Client: What is the target, and where is the site?

Consultant: It is a bacterial PemK/MazF family toxin from a type II toxin-antitoxin system. The site spans strands, loops and a helical stretch, mixing hydrophobic side chains with arginines and lysines.

Client: The target sequence is: MNRGEVWWAQLPGLKGRRPVLLLTRTAVIGYRTSVTVAPLTRTIREIRSHVRLGANDGVPKESAVNLDDLQTIAKKRLVRHVTTLSRSRMQQVDEAIRFALALPPFQKDAP

The starting nanobody is: EVQLVESGGGVVQPGGSLRLSCAASGFAISDDDNYWYRQAAGIERELIASIAILGEIAYVKSVKGRFTISRDNSENTMYLQMNSLRAEDTGLYYCAKIDFDNFDYDPRNPKAMDYWGQGTLVTVSS

Computed backbone of the complex, before any changes:
């Protein structure tokens, strides 16, 4: 179980199941009972806090990762691995997180 | 192929009990979320109970405390135990599910369901 994996999650109540993107840094996932995720949505919008995914990413339906809706869920709610996003997709995810949380842009000019 | 077959309906007096069964084939009942619906004459189908992949159960208010959903994975069957039955519980009872690859749905909306059983009739009458 690694950061960048998409899993089917059972959400509480009558919300049903949906794919979620695992965002917790890989080094600590094994030690925690909970993880931070972003849900996939089938409501496609052209906004900077979403990352659009399709068949080439290995997801079951055309969808978007919604980085405005970061959630903490119990690891046991992750029921089935779907896919692992590419490094390029995770770069887009990282930028969408920075936008959604009003964080400064990534800077490559460090010495 | 996915199939759902309900059984166990019948005629019962108010205050009585019935146990409905939903036999599943073409998928393992433990591998997805499954639902019970009912339909009274002249009314749209309504969700009454659900059991999720991890066994989490939900009921609507009108049946909570009187109905119990369960499943037996070895028999690939879901059950609805109905106690303290009332005349308003009369109707066709269906089990239903959504295709596993589908998501972002409201299970209270019967149009979200991809598979239905044929229904089993429950009549609560003195």
């Amino acid at each position: 179980m690694n950061r960048g994996e998409v899993w089917w999650a059972q959400l509480p109540g009558l919300k049903g199941r949906r794919p979620v993107l695992l965002l917790t840094r890989t080094a600590v996932i094994g030690y925690r009972t909970s993880v931070t995720v972003a849900p996939l949505t089938r409501t496609i919008r052209e906004i900077r806090s979403h990352v659009r995914l399709g068949a080439n990413d290995g997801v079951p339906k055309e969808s978007a990762v919604n980085l405005d809706d970061l959630q903490t869920i119990a690891k046991k709610r992750l029921v089935r691995h779907v896919t692992t996003l590419s490094r390029s997709r995770m770069q887009q995810v990282d930028e969408a997180i920075r936008f959604a949380l009003a964080l400064p842009p990534f800077q490559k000019d460090a010495p | 192929e996915v199939q759902l077959v309900e059984s166990g309906g019948g005629v019962v007096q108010p205050g009585g009990s019935l146990r409905l069964s939903c036999a599943a084939s073409g998928f393992a009942i433990s591998d997805d979320d499954n639902y019970w619906y009912r339909q009274a004459a002249g009314i749209e189908r309504e969700l009454i109970a659900s059991i999720a992949i991890l066994g989490e159960i939900a009921y609507v208010k009108s049946v909570k405390g009187r109905f119990t959903i369960s499943r037996d994975n070895s028999e690939n069957t879901m059950y609805l135990q109905m106690n303290s039955l009332r005349a308003e519980d009369t109707g066709l009872y269906y089990c239903a599910k959504i295709d596993f690859d589908n998501f972002d749905y409201d299970p209270r909306n019967p149009k979200a369901m991809d598979y239905w059983g044929q229904g089993t009739l429950v009549t609560v009458s003195s």

Consultant: Every structure and binding outcome here is a prediction, with no experimental measurement behind it. Numbering runs sequentially along each chain, not by an antibody scheme. Mutations are always in the binder, and the parent is the best design so far.

Client: Is binding worse or better with Ala52Asp, Ile98Glu, Asp99Glu and Asp101Asn?

Consultant: Predicted to be worse. In CDR3, Glu98 gains a salt bridge to target Arg17, but Glu99 loses the backbone hydrogen bond to it. Positions 52 and 101 still touch target Gln10 and Pro60. The added charge pairing apparently does not compensate.

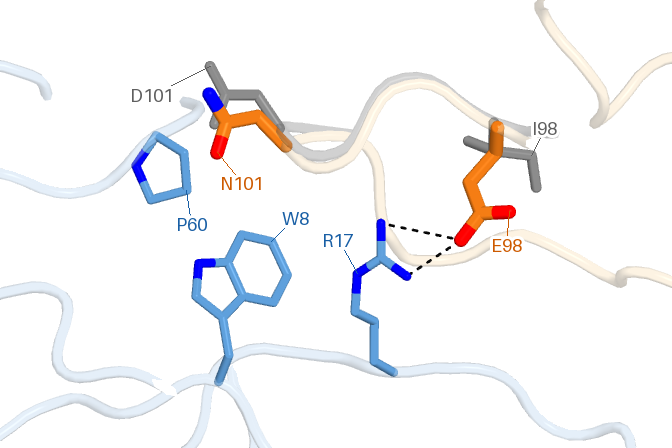
Asp101Asn and Ile98Glu near target Trp8, Arg17 and Pro60, with old side chains gray, new ones orange and target residues blue. Only one of the repeated predictions is pictured each time, with dashes for its possible hydrogen bonds; the text counts only contacts that most of the models share.

Client: Summarise the consequence of Asp32Gln, Leu54Asn, Phe100Arg and Tyr105Glu.

Consultant: Reduced predicted binding. Glu105 gains hydrogen bonds to target Arg18 and Thr41, but CDR1's Gln32 loses the salt bridge to target Arg17, and CDR2's Asn54 leaves target Val79. Arg100 gives up packing against target Trp8 and sits near target Arg80, which probably repels it.

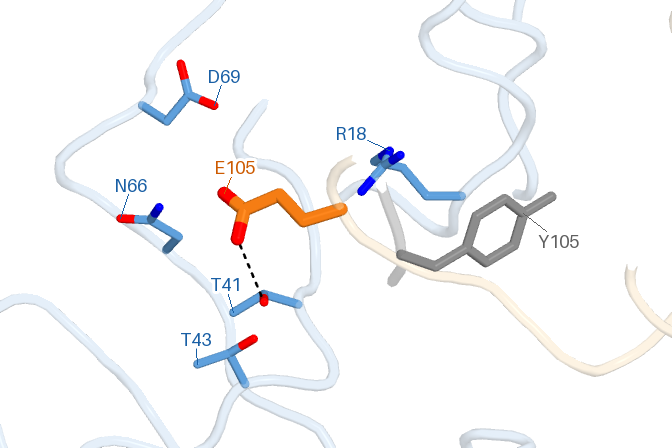
Tyr105Glu near target Arg18 and Thr41, with the old binder laid onto the new pose.

Client: How do Leu54Tyr and Asp101Arg affect the favourability of binding?

Consultant: It is predicted to fall sharply. The parent's Leu54 rests against target Gln10 and Val79, and its Asp101 against target Pro60. The mutant cannot be placed reliably, so contacts cannot explain the loss.

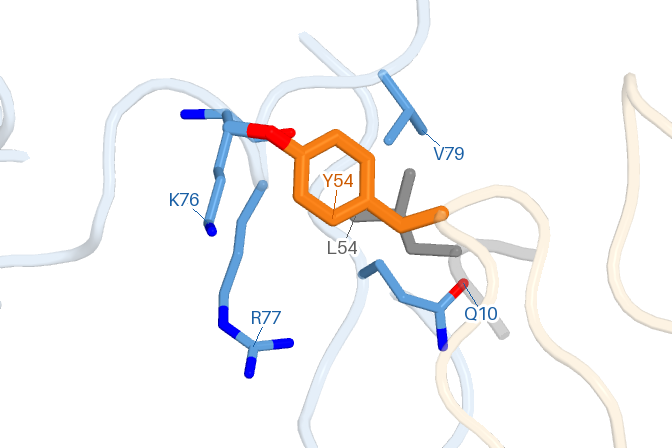
Leu54Tyr with target Gln10, Lys76, Arg77 and Val79.

Client: Is binding worse or better with Gly55Pro and Phe100Leu?

Consultant: Worse, in the model. Gly55 only grazes target Gln10, while Phe100 lies against target Trp8, Arg17 and Arg80. Proline may strain CDR2 and leucine may cover less surface, but the mutant's pose is uncertain.

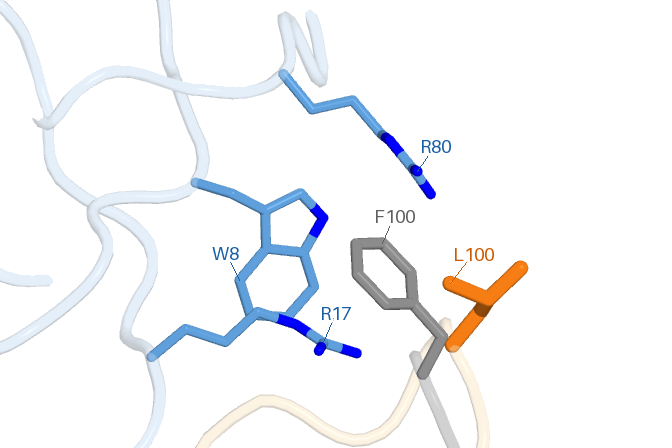
Phe100Leu with target Trp8, Arg17 and Arg80.

Client: What is the consequence of Asp33Asn, Ala52Asn, Asp99Ser and Phe103Trp?

Consultant: Enhanced predicted binding, so this becomes the parent. Asn33 gains a hydrogen bond to target Gln10, while positions 52 and 99 keep their contacts. Trp103 occupies the same patch around target Trp8, Pro19, Leu40 and Arg42, reaching Ser63 instead of Lys61. Its larger ring may fill the space better, though no mutation is isolated.

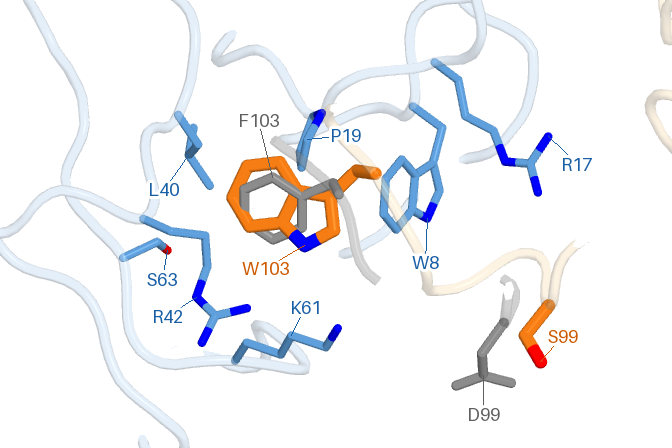
Phe103Trp and Asp99Ser with target Trp8, Arg17, Pro19, Leu40 and Ser63.

Client: How does favourability respond to Asn52Leu and Trp103Phe?

Consultant: It drops steeply in the prediction. Leu52 still meets target Gln10, but Phe103 loses target Leu40 and Ser63. A smaller ring and a greasy side chain beside polar glutamine may both cost something.

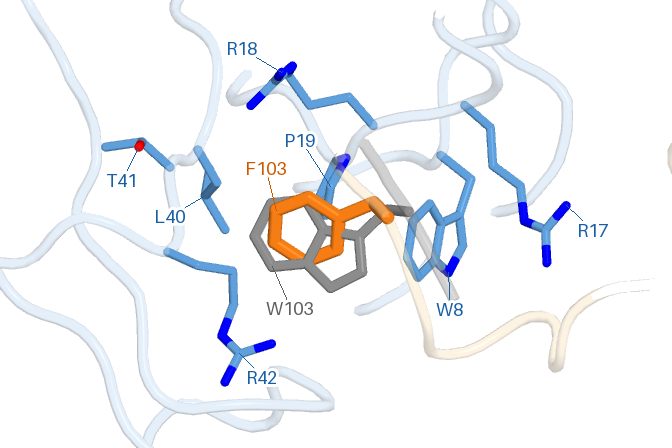
Trp103Phe with target Trp8, Pro19, Leu40 and Arg42.

Client: Worse or better with Glu56Asp and Phe100Met?

Consultant: Computed to be worse. Asp56 keeps the salt bridge to target Arg77. Met100 keeps its packing partners but loses the backbone hydrogen bond to target Arg17, suggesting that a flexible chain seats the loop less well than a ring.

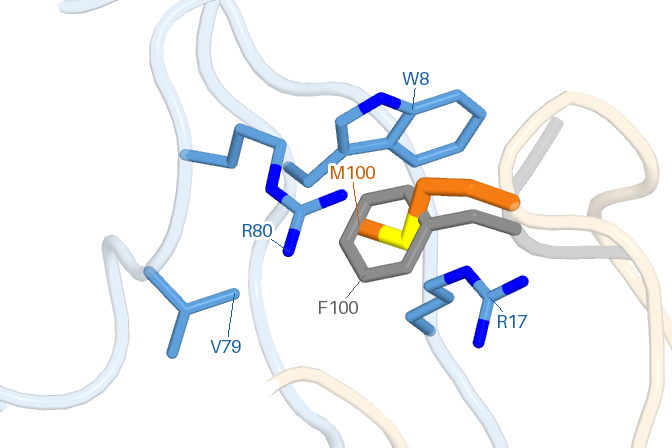
Phe100Met with target Trp8, Arg17, Val79 and Arg80.

Client: Sum up Asn52Thr with Ser99Glu.

Consultant: Predicted binding is essentially unaltered, and the parent stays. Thr52 still contacts target Gln10, while Glu99 loses the backbone hydrogen bond to target Arg17. New packing by binder Tyr105 and Arg108 may offset that.

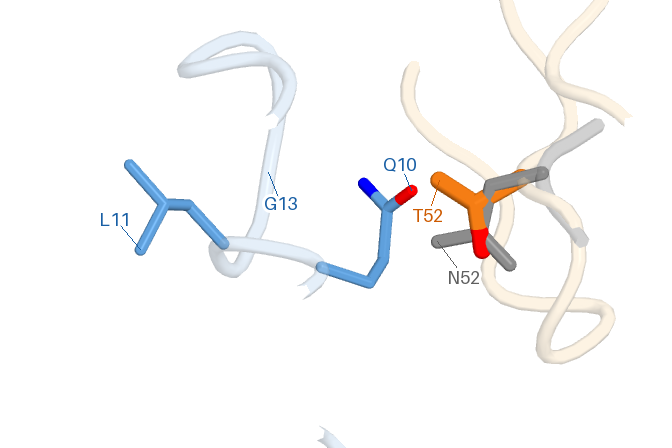
Asn52Thr with target Gln10, Leu11 and Gly13.

Client: What happens to favourability with Leu54Arg and Pro107Val?

Consultant: It is expected to go far down. Val107 keeps proline's contact with target Leu14. Arg54 gains a hydrogen bond to the backbone of target Lys76, but brings positive charge beside that lysine and target Arg77. Repulsion plausibly outweighs the bond.

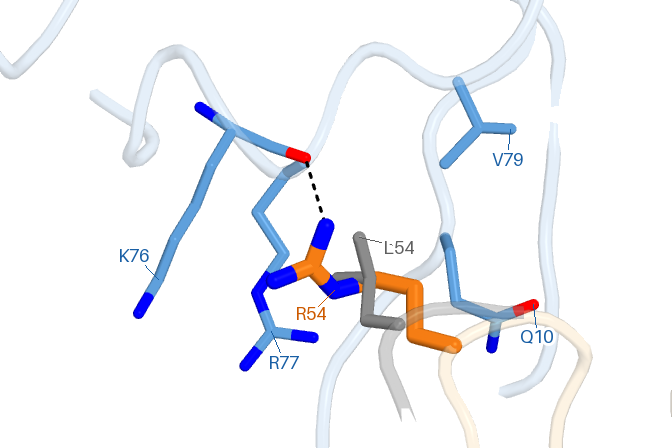
Leu54Arg with target Gln10, Lys76, Arg77 and Val79.

Client: Is binding worse or better with Asp101Tyr and Trp103Phe?

Consultant: Worse, by prediction. Tyr101 picks up target Pro60, but Phe103 loses target Arg18, Leu40, Thr41 and Ser63. The new contact seems a poor substitute for tryptophan's reach.

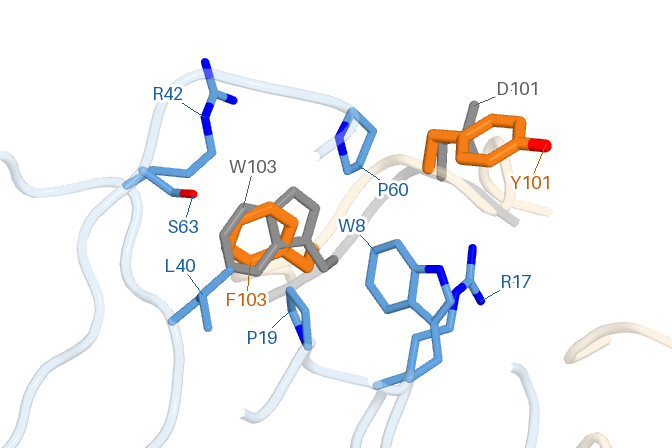
Trp103Phe and Asp101Tyr with target Trp8, Leu40, Pro60 and Ser63.

Client: Summarise the Asn52Asp, Trp103Phe mutant.

Consultant: Reduced binding in the model. Asp52 stays against target Gln10, and Phe103 trades target Arg18 and Thr41 for Pro60 and Lys61, so contacts offer no clear cause. The loss is milder than with Leu52 and the same Phe103, suggesting that position 52 takes aspartate more readily than leucine.

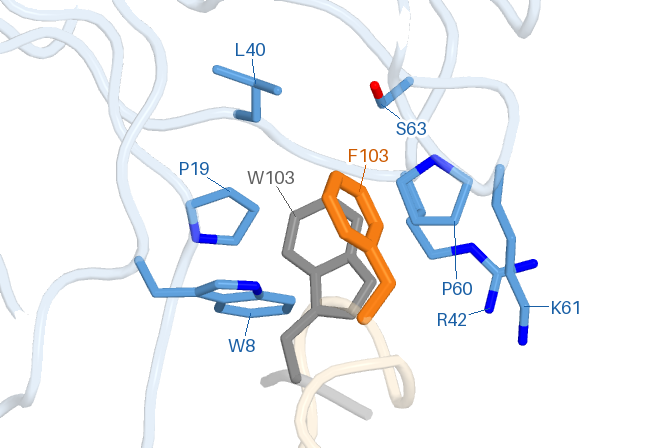
Trp103Phe with target Trp8, Pro19, Pro60 and Lys61.

Client: How is favourability affected by Asn52Lys and Tyr105His?

Consultant: A large decrease is predicted. Lys52 adds hydrogen bonds to the target backbone at Leu11, Gly13 and Lys15, and His105 bonds to target Arg17. However, binder Ile53, Leu54 and Ser99 lose contacts with target Gln10, Arg77 and Arg17, respectively. The new residues may displace their neighbours, and lysine adds charge to an already positive site.

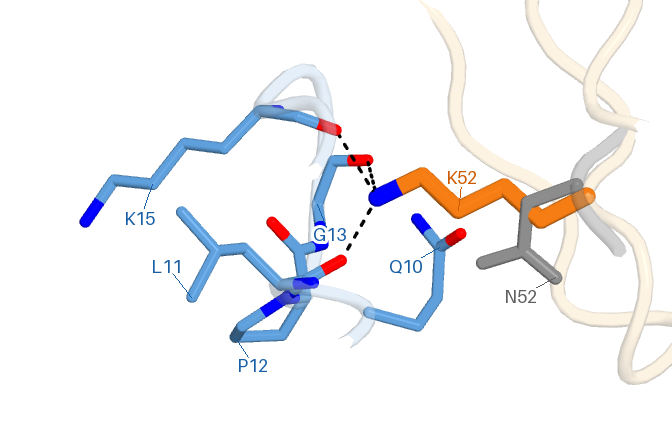
Asn52Lys with target Gln10, Leu11, Gly13 and Lys15.

Client: Worse or better with Asn33Asp and Trp103Phe?

Consultant: Modelled as worse. Asp33 keeps the hydrogen bond to target Gln10 and adds a salt bridge to target Arg17, while Phe103 loses target Arg18, Leu40 and Ser63. Packing seems to matter more than the extra charge pair.

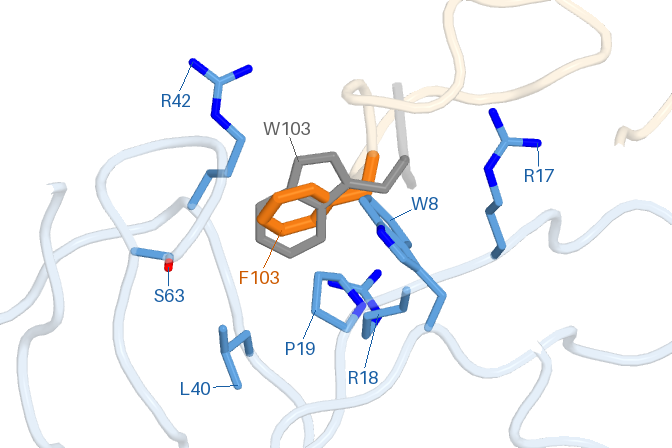
Trp103Phe with target Trp8, Arg18, Leu40 and Ser63.

Client: What follows from Asn52Leu and Phe100Glu?

Consultant: Greatly reduced predicted binding, with no dependable pose to inspect. Glutamate removes the ring lying against target Trp8, and the nearby arginines apparently do not make up for it. Leu52 may share the blame.

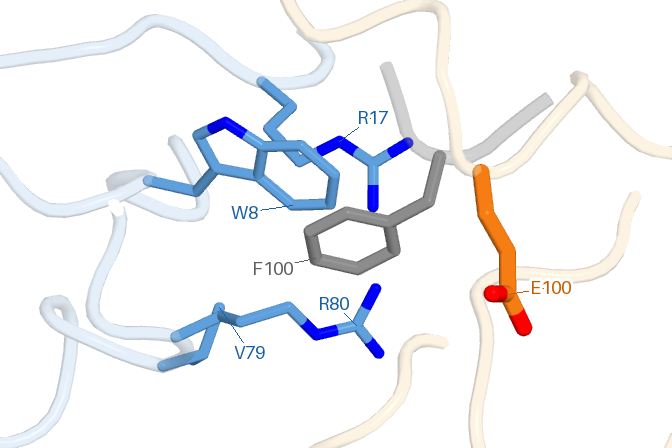
Phe100Glu with target Trp8, Arg17, Val79 and Arg80.

Client: How do Ser99Asp and Ala112Ser affect favourability?

Consultant: It goes up in the prediction, making this the parent. Asp99 keeps the backbone hydrogen bond to target Arg17, and its charge may suit that neighbour. Ser112 makes no lasting contact. Binder Phe100 gains a backbone hydrogen bond to target Trp8 and packing with target Val79, although binder Asp104 loses its salt bridge to target Arg18.

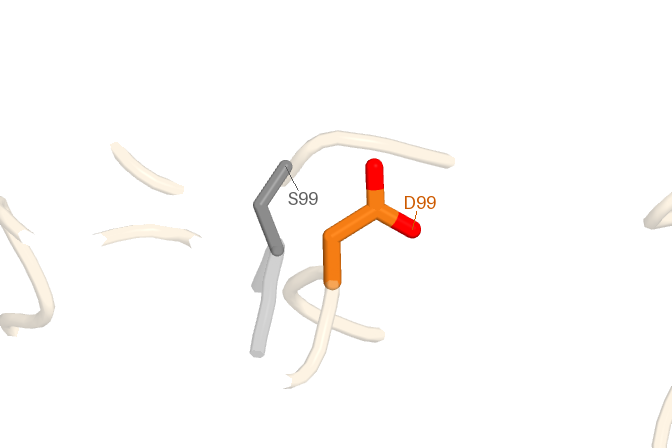
Ser99Asp, with no target residue near enough to draw.

Client: Is binding worse or better with Leu54Glu, Glu56Tyr, Trp103Leu and Arg108Phe?

Consultant: Predicted to be far worse. The mutations remove the acid paired with target Arg77 and the broad ring at 103, and alter side chains touching target Val79 and Leu14. Without a trustworthy pose, the cause stays open.

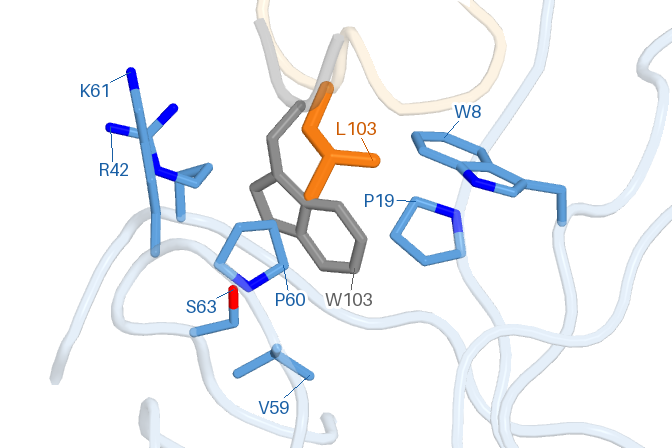
Trp103Leu laid onto the parent's pose, with target Trp8, Pro19, Arg42 and Ser63.

Client: Summarise the consequence of Asn34Met and Ile98Gly.

Consultant: Enhanced binding is predicted, and both are kept. Position 34 makes no persistent target contact before or after, and 98 only brushes target Arg17. Contacts do not explain the gain; an effect on loop shape is possible.

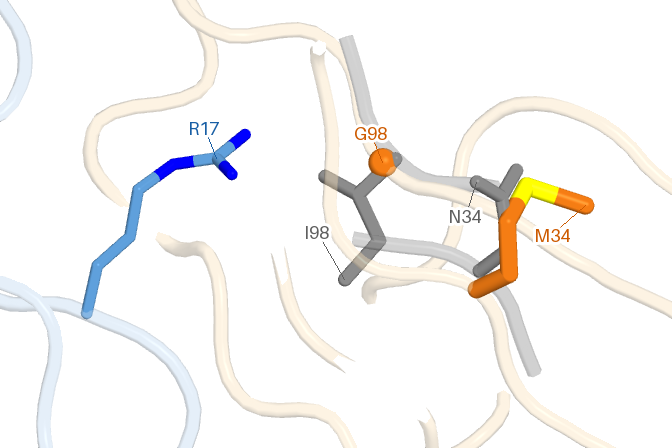
Ile98Gly and Asn34Met with target Arg17.

Client: Which design is best overall?

Consultant: That last mutant, predicted to bind far better than the start. It carries Asp33Asn, Asn34Met, Ala52Asn, Ile98Gly, Phe103Trp and Ala112Ser, with position 99 back to aspartate.

Its sequence is: EVQLVESGGGVVQPGGSLRLSCAASGFAISDDNMYWYRQAAGIERELIASINILGEIAYVKSVKGRFTISRDNSENTMYLQMNSLRAEDTGLYYCAKGDFDNWDYDPRNPKSMDYWGQGTLVTVSS

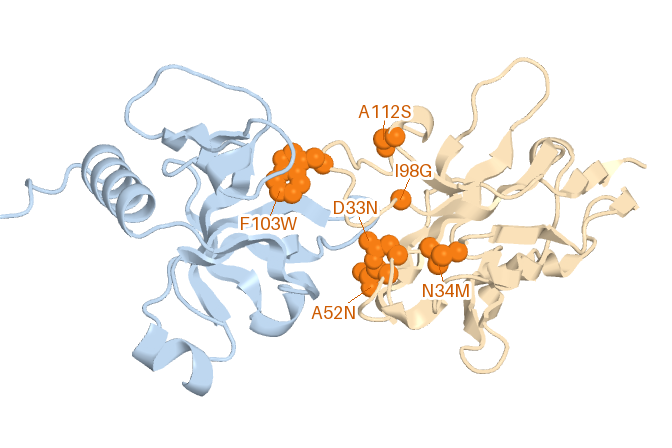
The final complex, target pale blue and binder pale orange, with side chains that differ from the start as orange spheres.

Client: What does this target want from a binder?

Consultant: The predictions favour two CDR3 aromatics: Phe100 against target Trp8, Arg17, Val79 and Arg80, and Trp103 across the patch around target Pro19 and Leu40, hydrogen-bonding to target Ser63. Around them, binder acids meet target bases: Asp32 with Arg17, Glu56 with Arg77, and Asp104 with Arg42 and Lys61. Near target Gln10, they favour the binder's compact, polar Asn33 and Asn52 alongside hydrophobic Ile53 and Leu54.

They argue against replacing either aromatic, putting leucine or lysine at 52, or adding positive charge near target Lys76, Arg77 and Arg80. Because the mutations come in groups, these preferences are inferences, but extra polar bonds repeatedly fail to rescue mutants that give up existing packing.